# Exploring a nanobody interface with an outer membrane protein

The target is an outer membrane protein, or possibly one domain of it: MSIRNVICVMVANNNFGFVEGAEYKMDLKTRCIIKGEEEWRAVVEDRGNIYIYSSDTMKTIAVFEFK

The starting nanobody, numbered sequentially along its chain, is: QVQLVESGGGSVQAGGSLRLSCAASGNTSSILLIGWFRQAPGKEREGVAALFISSGITYYADSVKGRFTVSLDNAKNTVYLQMNSLKPEDTALYYCAARRPYRRGGRSSSGEPDYWGQGTQVTVSA

Predicted structure:
């Protein structure tokens, strides 16, 4: 299985329902964070932080770390 | 401290091309991503494109997809915005901006960039 647990460490935009401190599943194969039925494309950076980023605003939505 | 300097702006006719440059200097090893923003007179500033430095992953606004390309020259610490098939509605002051990586225990922040360039004007005539 390519699913791993991640924890949300920062929410910059609360409009999308991510919650600081909450756990989420990440599919490492698709590089998506799973939120309910939704899959959110994420960027994994070298230091282990994971970013969800908005192409509508060119701003960070939320940040995650691997558990 | 990071300094960002844009260049490459100018005037072109519709359908033309321009390449903007964003040269980064100072403590550039702490840059997570560089984004391009633009602001036309009387309008709000809007995001155009972004590039994550380490991964090379890019994002584009719907209004520029297929026409604009963002790229990185690591050797020069320079991000480019190649603008093709320019339209009069692309006329704006273009800024590059940089964001630092998230740090645990840092101050509350929006998703806003940490550093901004001075801007370079792009004018597209019909």
């Amino acid at each position: 299985m390519s699913i791993r647990n991640v924890i949300c460490v920062m929410v910059a935009n609360n409009n999308f329902g991510f919650v600081e401190g909450a756990e989420y599943k990440m599919d490492l194969k698709t590089r998506c964070i799973i939120k309910g039925e939704e899959e959110w494309r994420a960027v994994v950076e070298d230091r282990g932080n994971i970013y969800i980023y908005s192409s509508d605003t060119m701003k960070t939505i939320a940040v995650f770390e691997f558990k | 401290q990071v300094q960002l300097v844009e260049s490459g702006g100018g005037s072109v006719q519709a359908g033309g091309s321009l390449r903007l440059s964003c040269a980064a200097s100072g403590n550039t090893s702490s840059i997570l991503l560089i984004g391009w923003f633009r602001q036309a007179p009387g309008k709000e500033r809007e995001g155009v494109a972004a590039l994550f430095i380490s991964s090379g992953i890019t994002y584009y606004a719907d209004s520029v997809k297929g026409r604009f390309t963002v790229s990185l020259d690591n050797a020069k610490n320079t991000v480019y915005l190649q603008m093709n098939s320019l339209k009069p509605e692309d006329t704006a002051l273009y800024y590059c901006a940089a964001r630092r990586p998230y740090r645990r225990g840092g101050r509350s922040s929006s998703g806003e960039p940490d550093y901004w360039g001075q801007g370079t004007q792009v004018t597209v005539s019909a």

All structures and binding effects described here are computed predictions, with no laboratory measurement behind them.

## CDR1 and CDR3

The first variant makes the replacements S29I and E112L in the nanobody, and it ranks far worse than the starting design. In CDR3, L112 still lies against target K59 but cannot form glutamate's salt bridge. In CDR1, I29 gains only a glancing contact with target R47. Either replacement could be responsible, and the starting design remains the current lead.

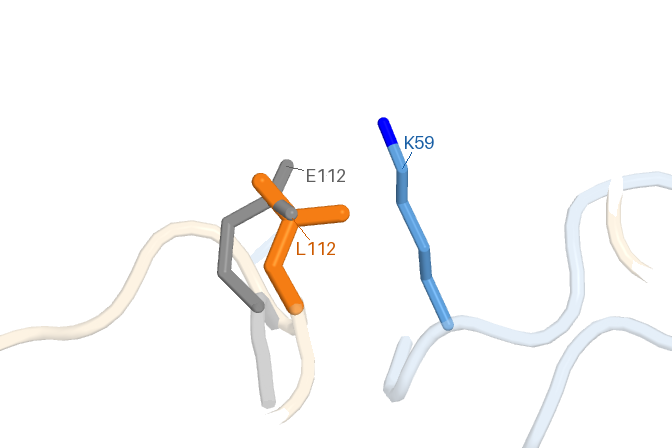
E112L beside target K59, with the old side chain in gray, the new one in orange and the target in blue. The close-ups each come from a single predicted structure, whose polar contacts are dashed; the discussion ignores those that don't recur across predictions.

With L33I and T58N, the modelled interaction gets weaker. Isoleucine meets target Y53 as leucine does, and binder position 58 has no lasting contact before or after. Farther away, binder Y102 loses its hydrogen bond to the backbone of target V9, but the contacts offer no clear explanation.

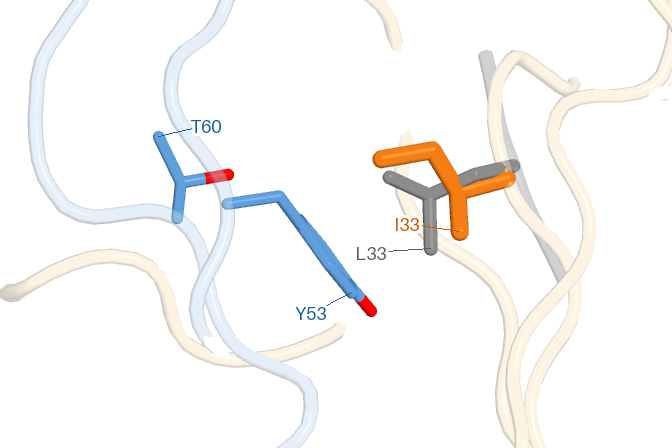
L33I with target Y53 and T60.

Y102F and S110V together score above the current lead. Lacking a hydroxyl, F102 gives up the hydrogen bond to target V9, yet stays nestled among V9, M10, Y51 and V63 and keeps its backbone hydrogen bonds to target N49 and Y51. V110, like serine, only grazes target A12. The largely nonpolar patch may suit phenylalanine better, though neither replacement is tested alone. Both carry forward.

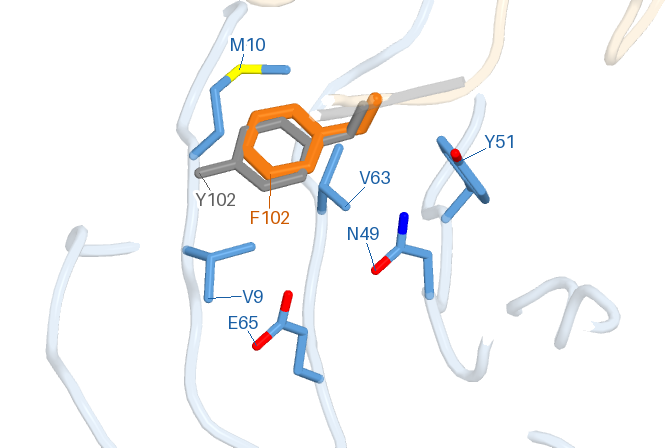
Y102F among target V9, M10, N49, Y51 and V63.

Adding R99E and F102W makes the modelled interaction stronger. Where arginine hardly reaches target T60, E99 forms a hydrogen bond with it. W102 retains the backbone hydrogen bonds and covers target V9, M10 and V63, although its side-chain contact with Y51 drops out in this model. The new polar bond, the broader ring or both may help, and this variant becomes the current lead.

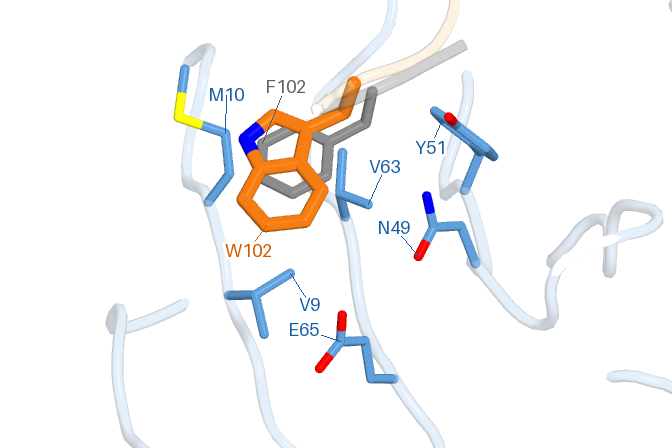
F102W among target V9, M10, N49, Y51 and V63.

## The target's strands and the loop at A12

The pair Y59F and G111K is predicted to be neutral. In CDR2, F59 preserves tyrosine's contacts with target V43, Y53, S55 and M58, but not R41. K111 reaches target A12, while binder E112 fits less closely against target K59. These small changes may offset each other, and the current lead stays.

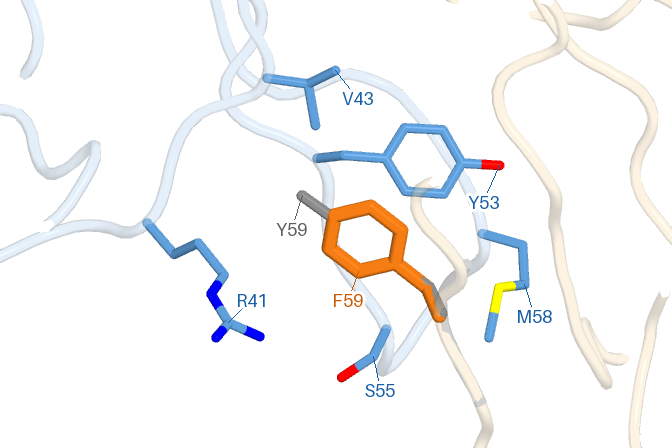
Y59F with target R41, V43, Y53, S55 and M58.

A variant carrying F52M and G111L scores far below the current lead. Binder F52 spans target V43, E45, Y51 and Y53, whereas methionine holds only Y53. Nearby, binder S54 and S55 lose their hydrogen bonds to target D46 and E45, and binder Y59 leaves target V43. L111 does contact target A12. Plausibly, a flexible chain cannot seat CDR2 as a flat ring does.

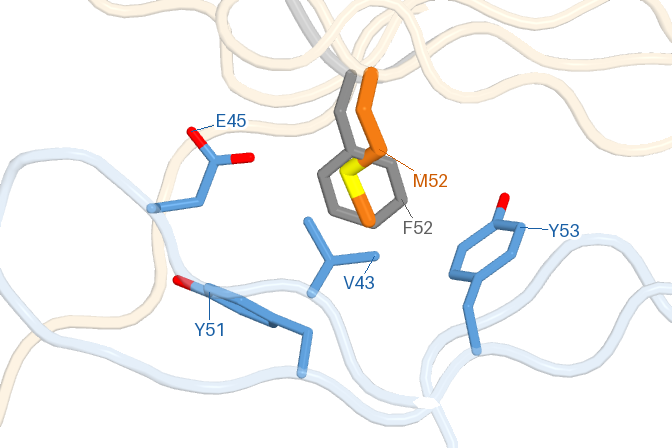
F52M facing target V43, E45, Y51 and Y53.

The combination of L33T and W102L underperforms in silico. The small, polar T33 only brushes target Y53. L102 keeps the backbone hydrogen bonds and the contacts with target M10 and V63, but falls short of V9. Both replacements shrink a side chain, so reduced nonpolar coverage is a likely cost.

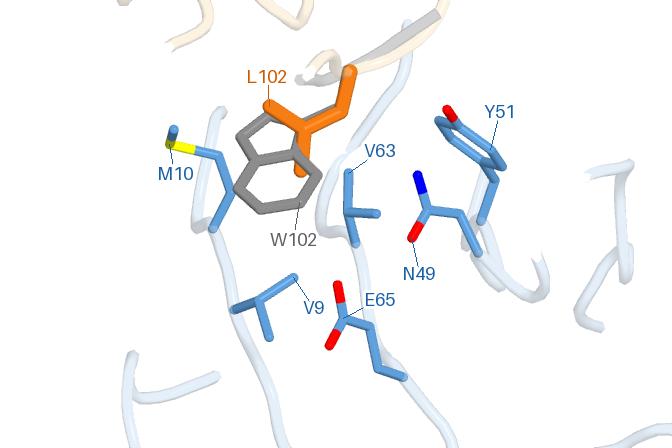
W102L among target V9, M10, N49, Y51 and V63.

V110T with E112Y ranks about level with the current lead and is not kept. Threonine sits more loosely against target T60 than valine does. Y112 rests on target K59 without a salt bridge, which suggests that the charge pair is dispensable here, at least when a ring can lie along the lysine.

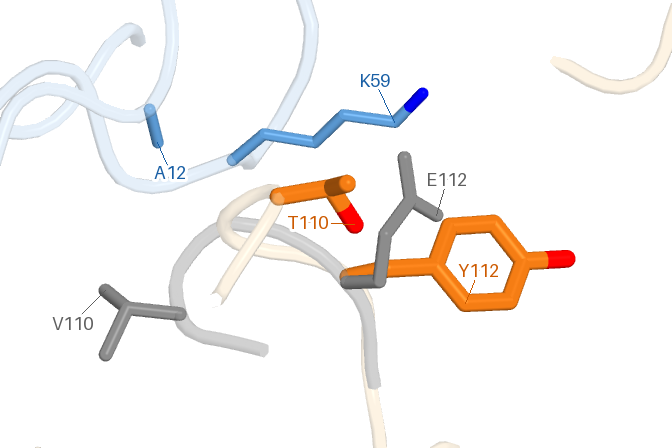
V110T and E112Y near target A12 and K59, with the old binder overlaid on the new pose.

Introducing two methionines, L33M and V110M, is predicted to be deleterious. M33 still meets target Y53, and position 110 trades target T60 for M10. That trade, or the cost of ordering flexible side chains, may matter, but the contacts do not settle it.

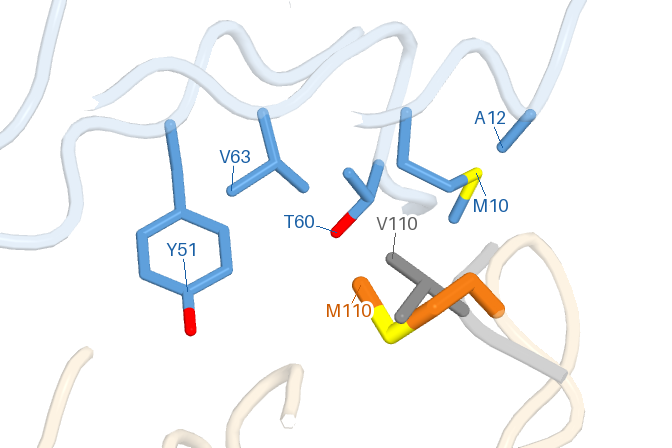
V110M with target M10, A12, Y51, T60 and V63.

## CDR2 and the surface around target V43 and D46

With F52L and S55D, the modelled interaction gets much weaker. L52 reaches target V43 and Y53 but misses E45 and Y51. Binder position 55 exchanges its hydrogen bond to target E45 for a salt bridge with target R31. Binder A50, S54 and I57 also lose their earlier partners, so the new charge pair seems to come with a poorer overall fit of CDR2.

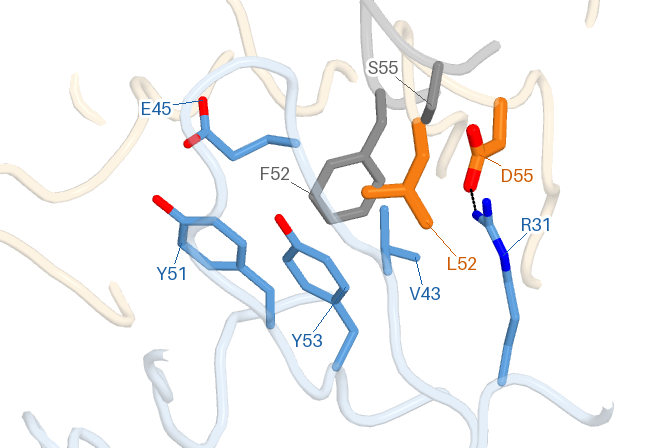
F52L and S55D with target R31, V43, E45, Y51 and Y53.

The next variant, F52K plus P101Y, ranks far worse than the current lead. The complex cannot be modelled reliably, so its contacts are unknown. Binder P101 only skims target Y51 in the lead, whereas F52 lies across valine and tyrosine side chains, a surface that probably suits a charged lysine poorly.

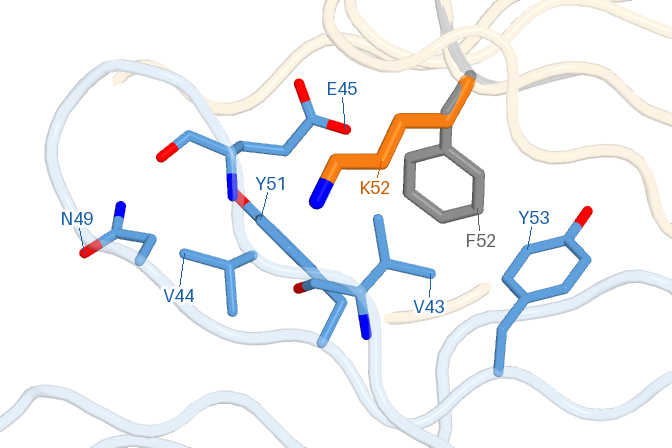
F52K overlaid on the earlier design's pose, near target V43, E45, Y51 and Y53.

Y59R and G111R score below the current lead. R59 keeps target Y53 and M58 but loses target V43 and S55, and brings its positive charge close to target R41. R111 gains a hydrogen bond to the backbone of target A12. Repulsion and lost packing, including that between binder F52 and target Y51, may outweigh this gain.

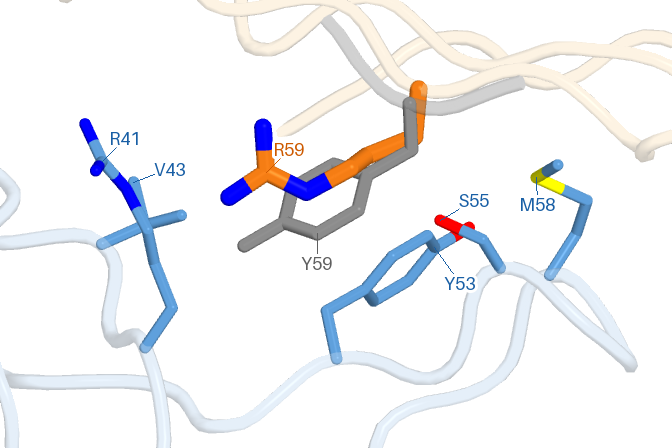
Y59R with target R41, V43, Y53, S55 and M58.

A variant with L33V and S54R outperforms the current lead in silico. Where serine offers target D46 a hydrogen bond, R54 lies against it and forms a salt bridge. V33 maintains the contact with target Y53. Elsewhere, binder E99 adds a hydrogen bond to the backbone of target T60 and binder P113 meets target K59, while CDR2 loosens its hold on target E45. Charge pairing is a plausible explanation, though valine may contribute. Both replacements carry forward.

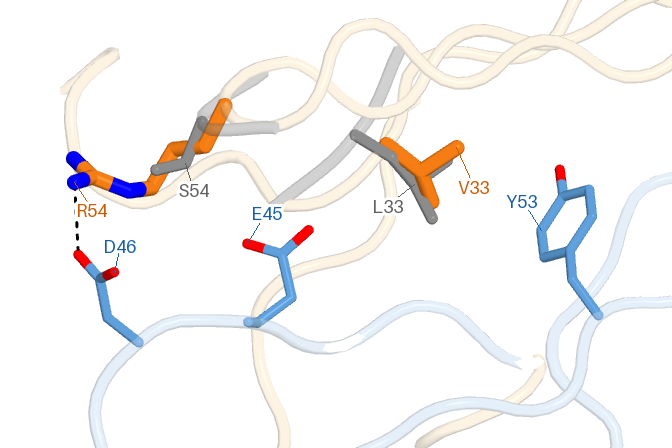
S54R and L33V with target E45, D46 and Y53.

## Around target Y51, Y53 and T60

Combining F52I and V110Y is predicted to be strongly deleterious. Y110 extends valine's reach from target M10 and T60 to Y51 and V63. However, I52 loses target Y51, and binder Y59 slips off target V43. The added CDR3 contacts apparently do not compensate for removing the ring at 52, and the bulky tyrosine may carry its own cost.

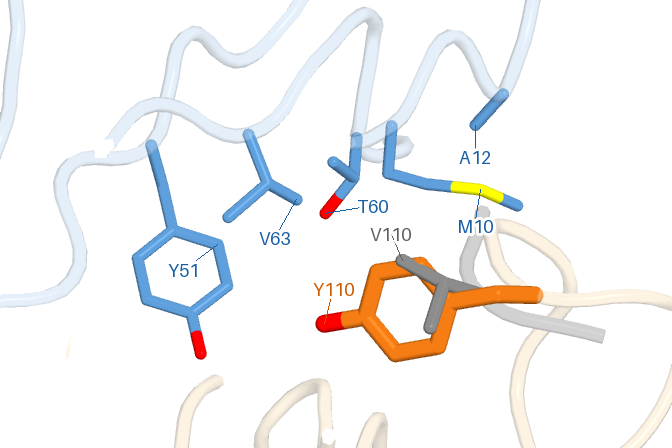
V110Y with target M10, A12, Y51, T60 and V63.

S55T and E99M make the modelled interaction far weaker. Methionine cannot reproduce glutamate's hydrogen bonds to target T60 and instead lies against target R41, while T55 loses serine's faint contacts. The nanobody shifts, separating its L32 from target E45 and its P113 from target K59. This suggests that E99 helps set the orientation, although S55T may share the blame.

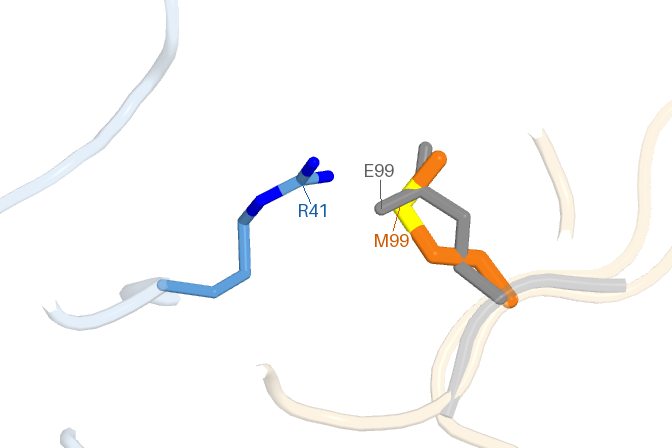
E99M near target R41, with the old binder overlaid on the new pose.

Paired with Y59W, F52I scores far below the current lead. No dependable binding geometry emerges, so there are no new contacts to inspect. Both original rings rest on target V43 and Y53, and shrinking one while enlarging the other may spoil their shared fit.

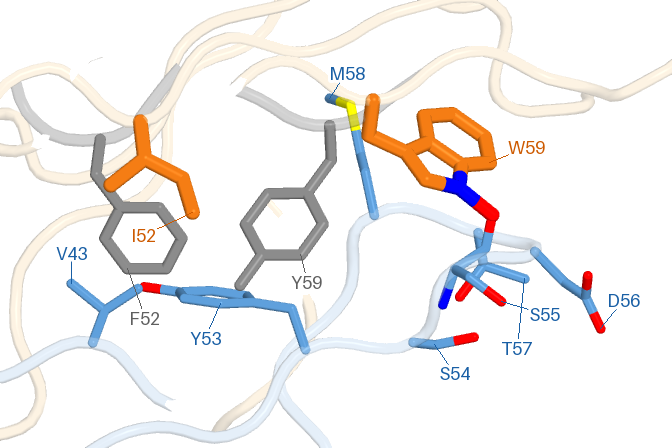
Y59W and F52I with target V43, Y53, S55 and M58.

A50T with S55R ranks far worse. T50 forms a hydrogen bond with target Y53, and R55 gains a salt bridge with target D46 and a hydrogen bond to the backbone of V44. Meanwhile, binder Y59 loses target V43, and E99 loses its bond to the backbone of target T60. The larger side chains may disturb the existing fit, but the contacts do not fully explain so large a drop.

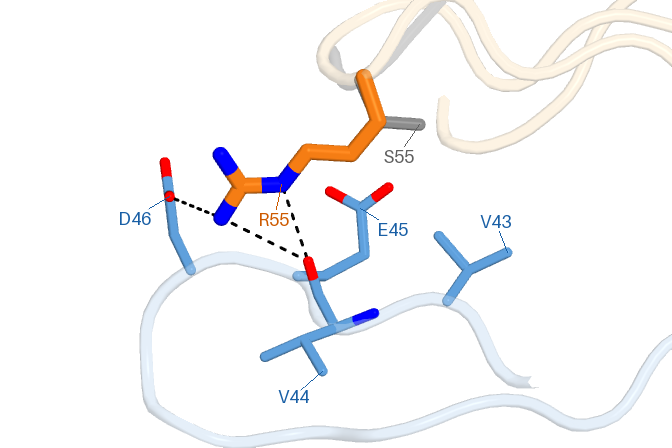
S55R beside target V43, V44, E45 and D46.

The variant carrying L32I and F52E underperforms by a wide margin in silico. I32 keeps target Y51 but loses E45. E52 retains only target V43, which binder I57 and Y59 both leave. A carboxylate near target E45 is probably a poor substitute for a ring, even though binder R103 now forms a salt bridge with that glutamate.

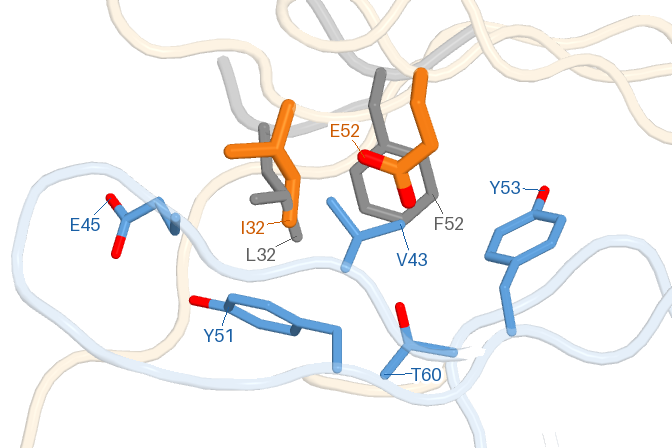
F52E and L32I with target V43, E45, Y51 and Y53.

## The whole interface

The best design overall carries L33V, S54R, R99E, Y102W and S110V. It ranks far better than the starting nanobody, and its interface is predicted with confidence.

Its sequence is: QVQLVESGGGSVQAGGSLRLSCAASGNTSSILVIGWFRQAPGKEREGVAALFIRSGITYYADSVKGRFTVSLDNAKNTVYLQMNSLKPEDTALYYCAAERPWRRGGRSSVGEPDYWGQGTQVTVSA

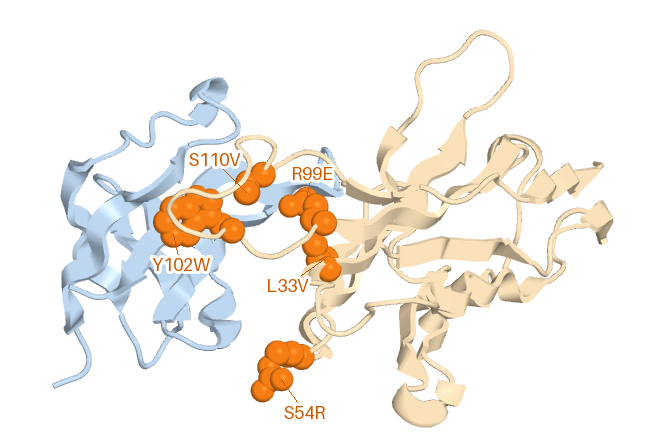
The final complex, with the target in pale blue, the binder in pale orange and side chains that differ from the start as orange spheres.

The predictions favor a binder that lays aromatic side chains across the target's strands. F52 covers target V43, Y51 and Y53, and Y59 extends that coverage to target M58, with phenylalanine apparently tolerated in its place. A large ring at 102 covers target V9, M10 and V63 while its backbone bonds to N49 and Y51. Compact nonpolar residues fill in around them, with V33 and A50 against target Y53 and V110 against target M10 and T60.

Around this core, the favored polar partners are glutamate at 99 for target T60 and arginine at 54 for target D46. Binder R104 and E112 pair with target E65 and K59, although the charge at 112 appears negotiable.

Because the replacements come in pairs, each preference is an inference. The most consistent is to keep F52, since every variant that replaces it ranks far worse. The predictions also argue against a positive charge at 59 beside target R41, a smaller aliphatic residue at 102, a nonpolar residue at 99, and new polar contacts that come at the expense of the aromatic packing.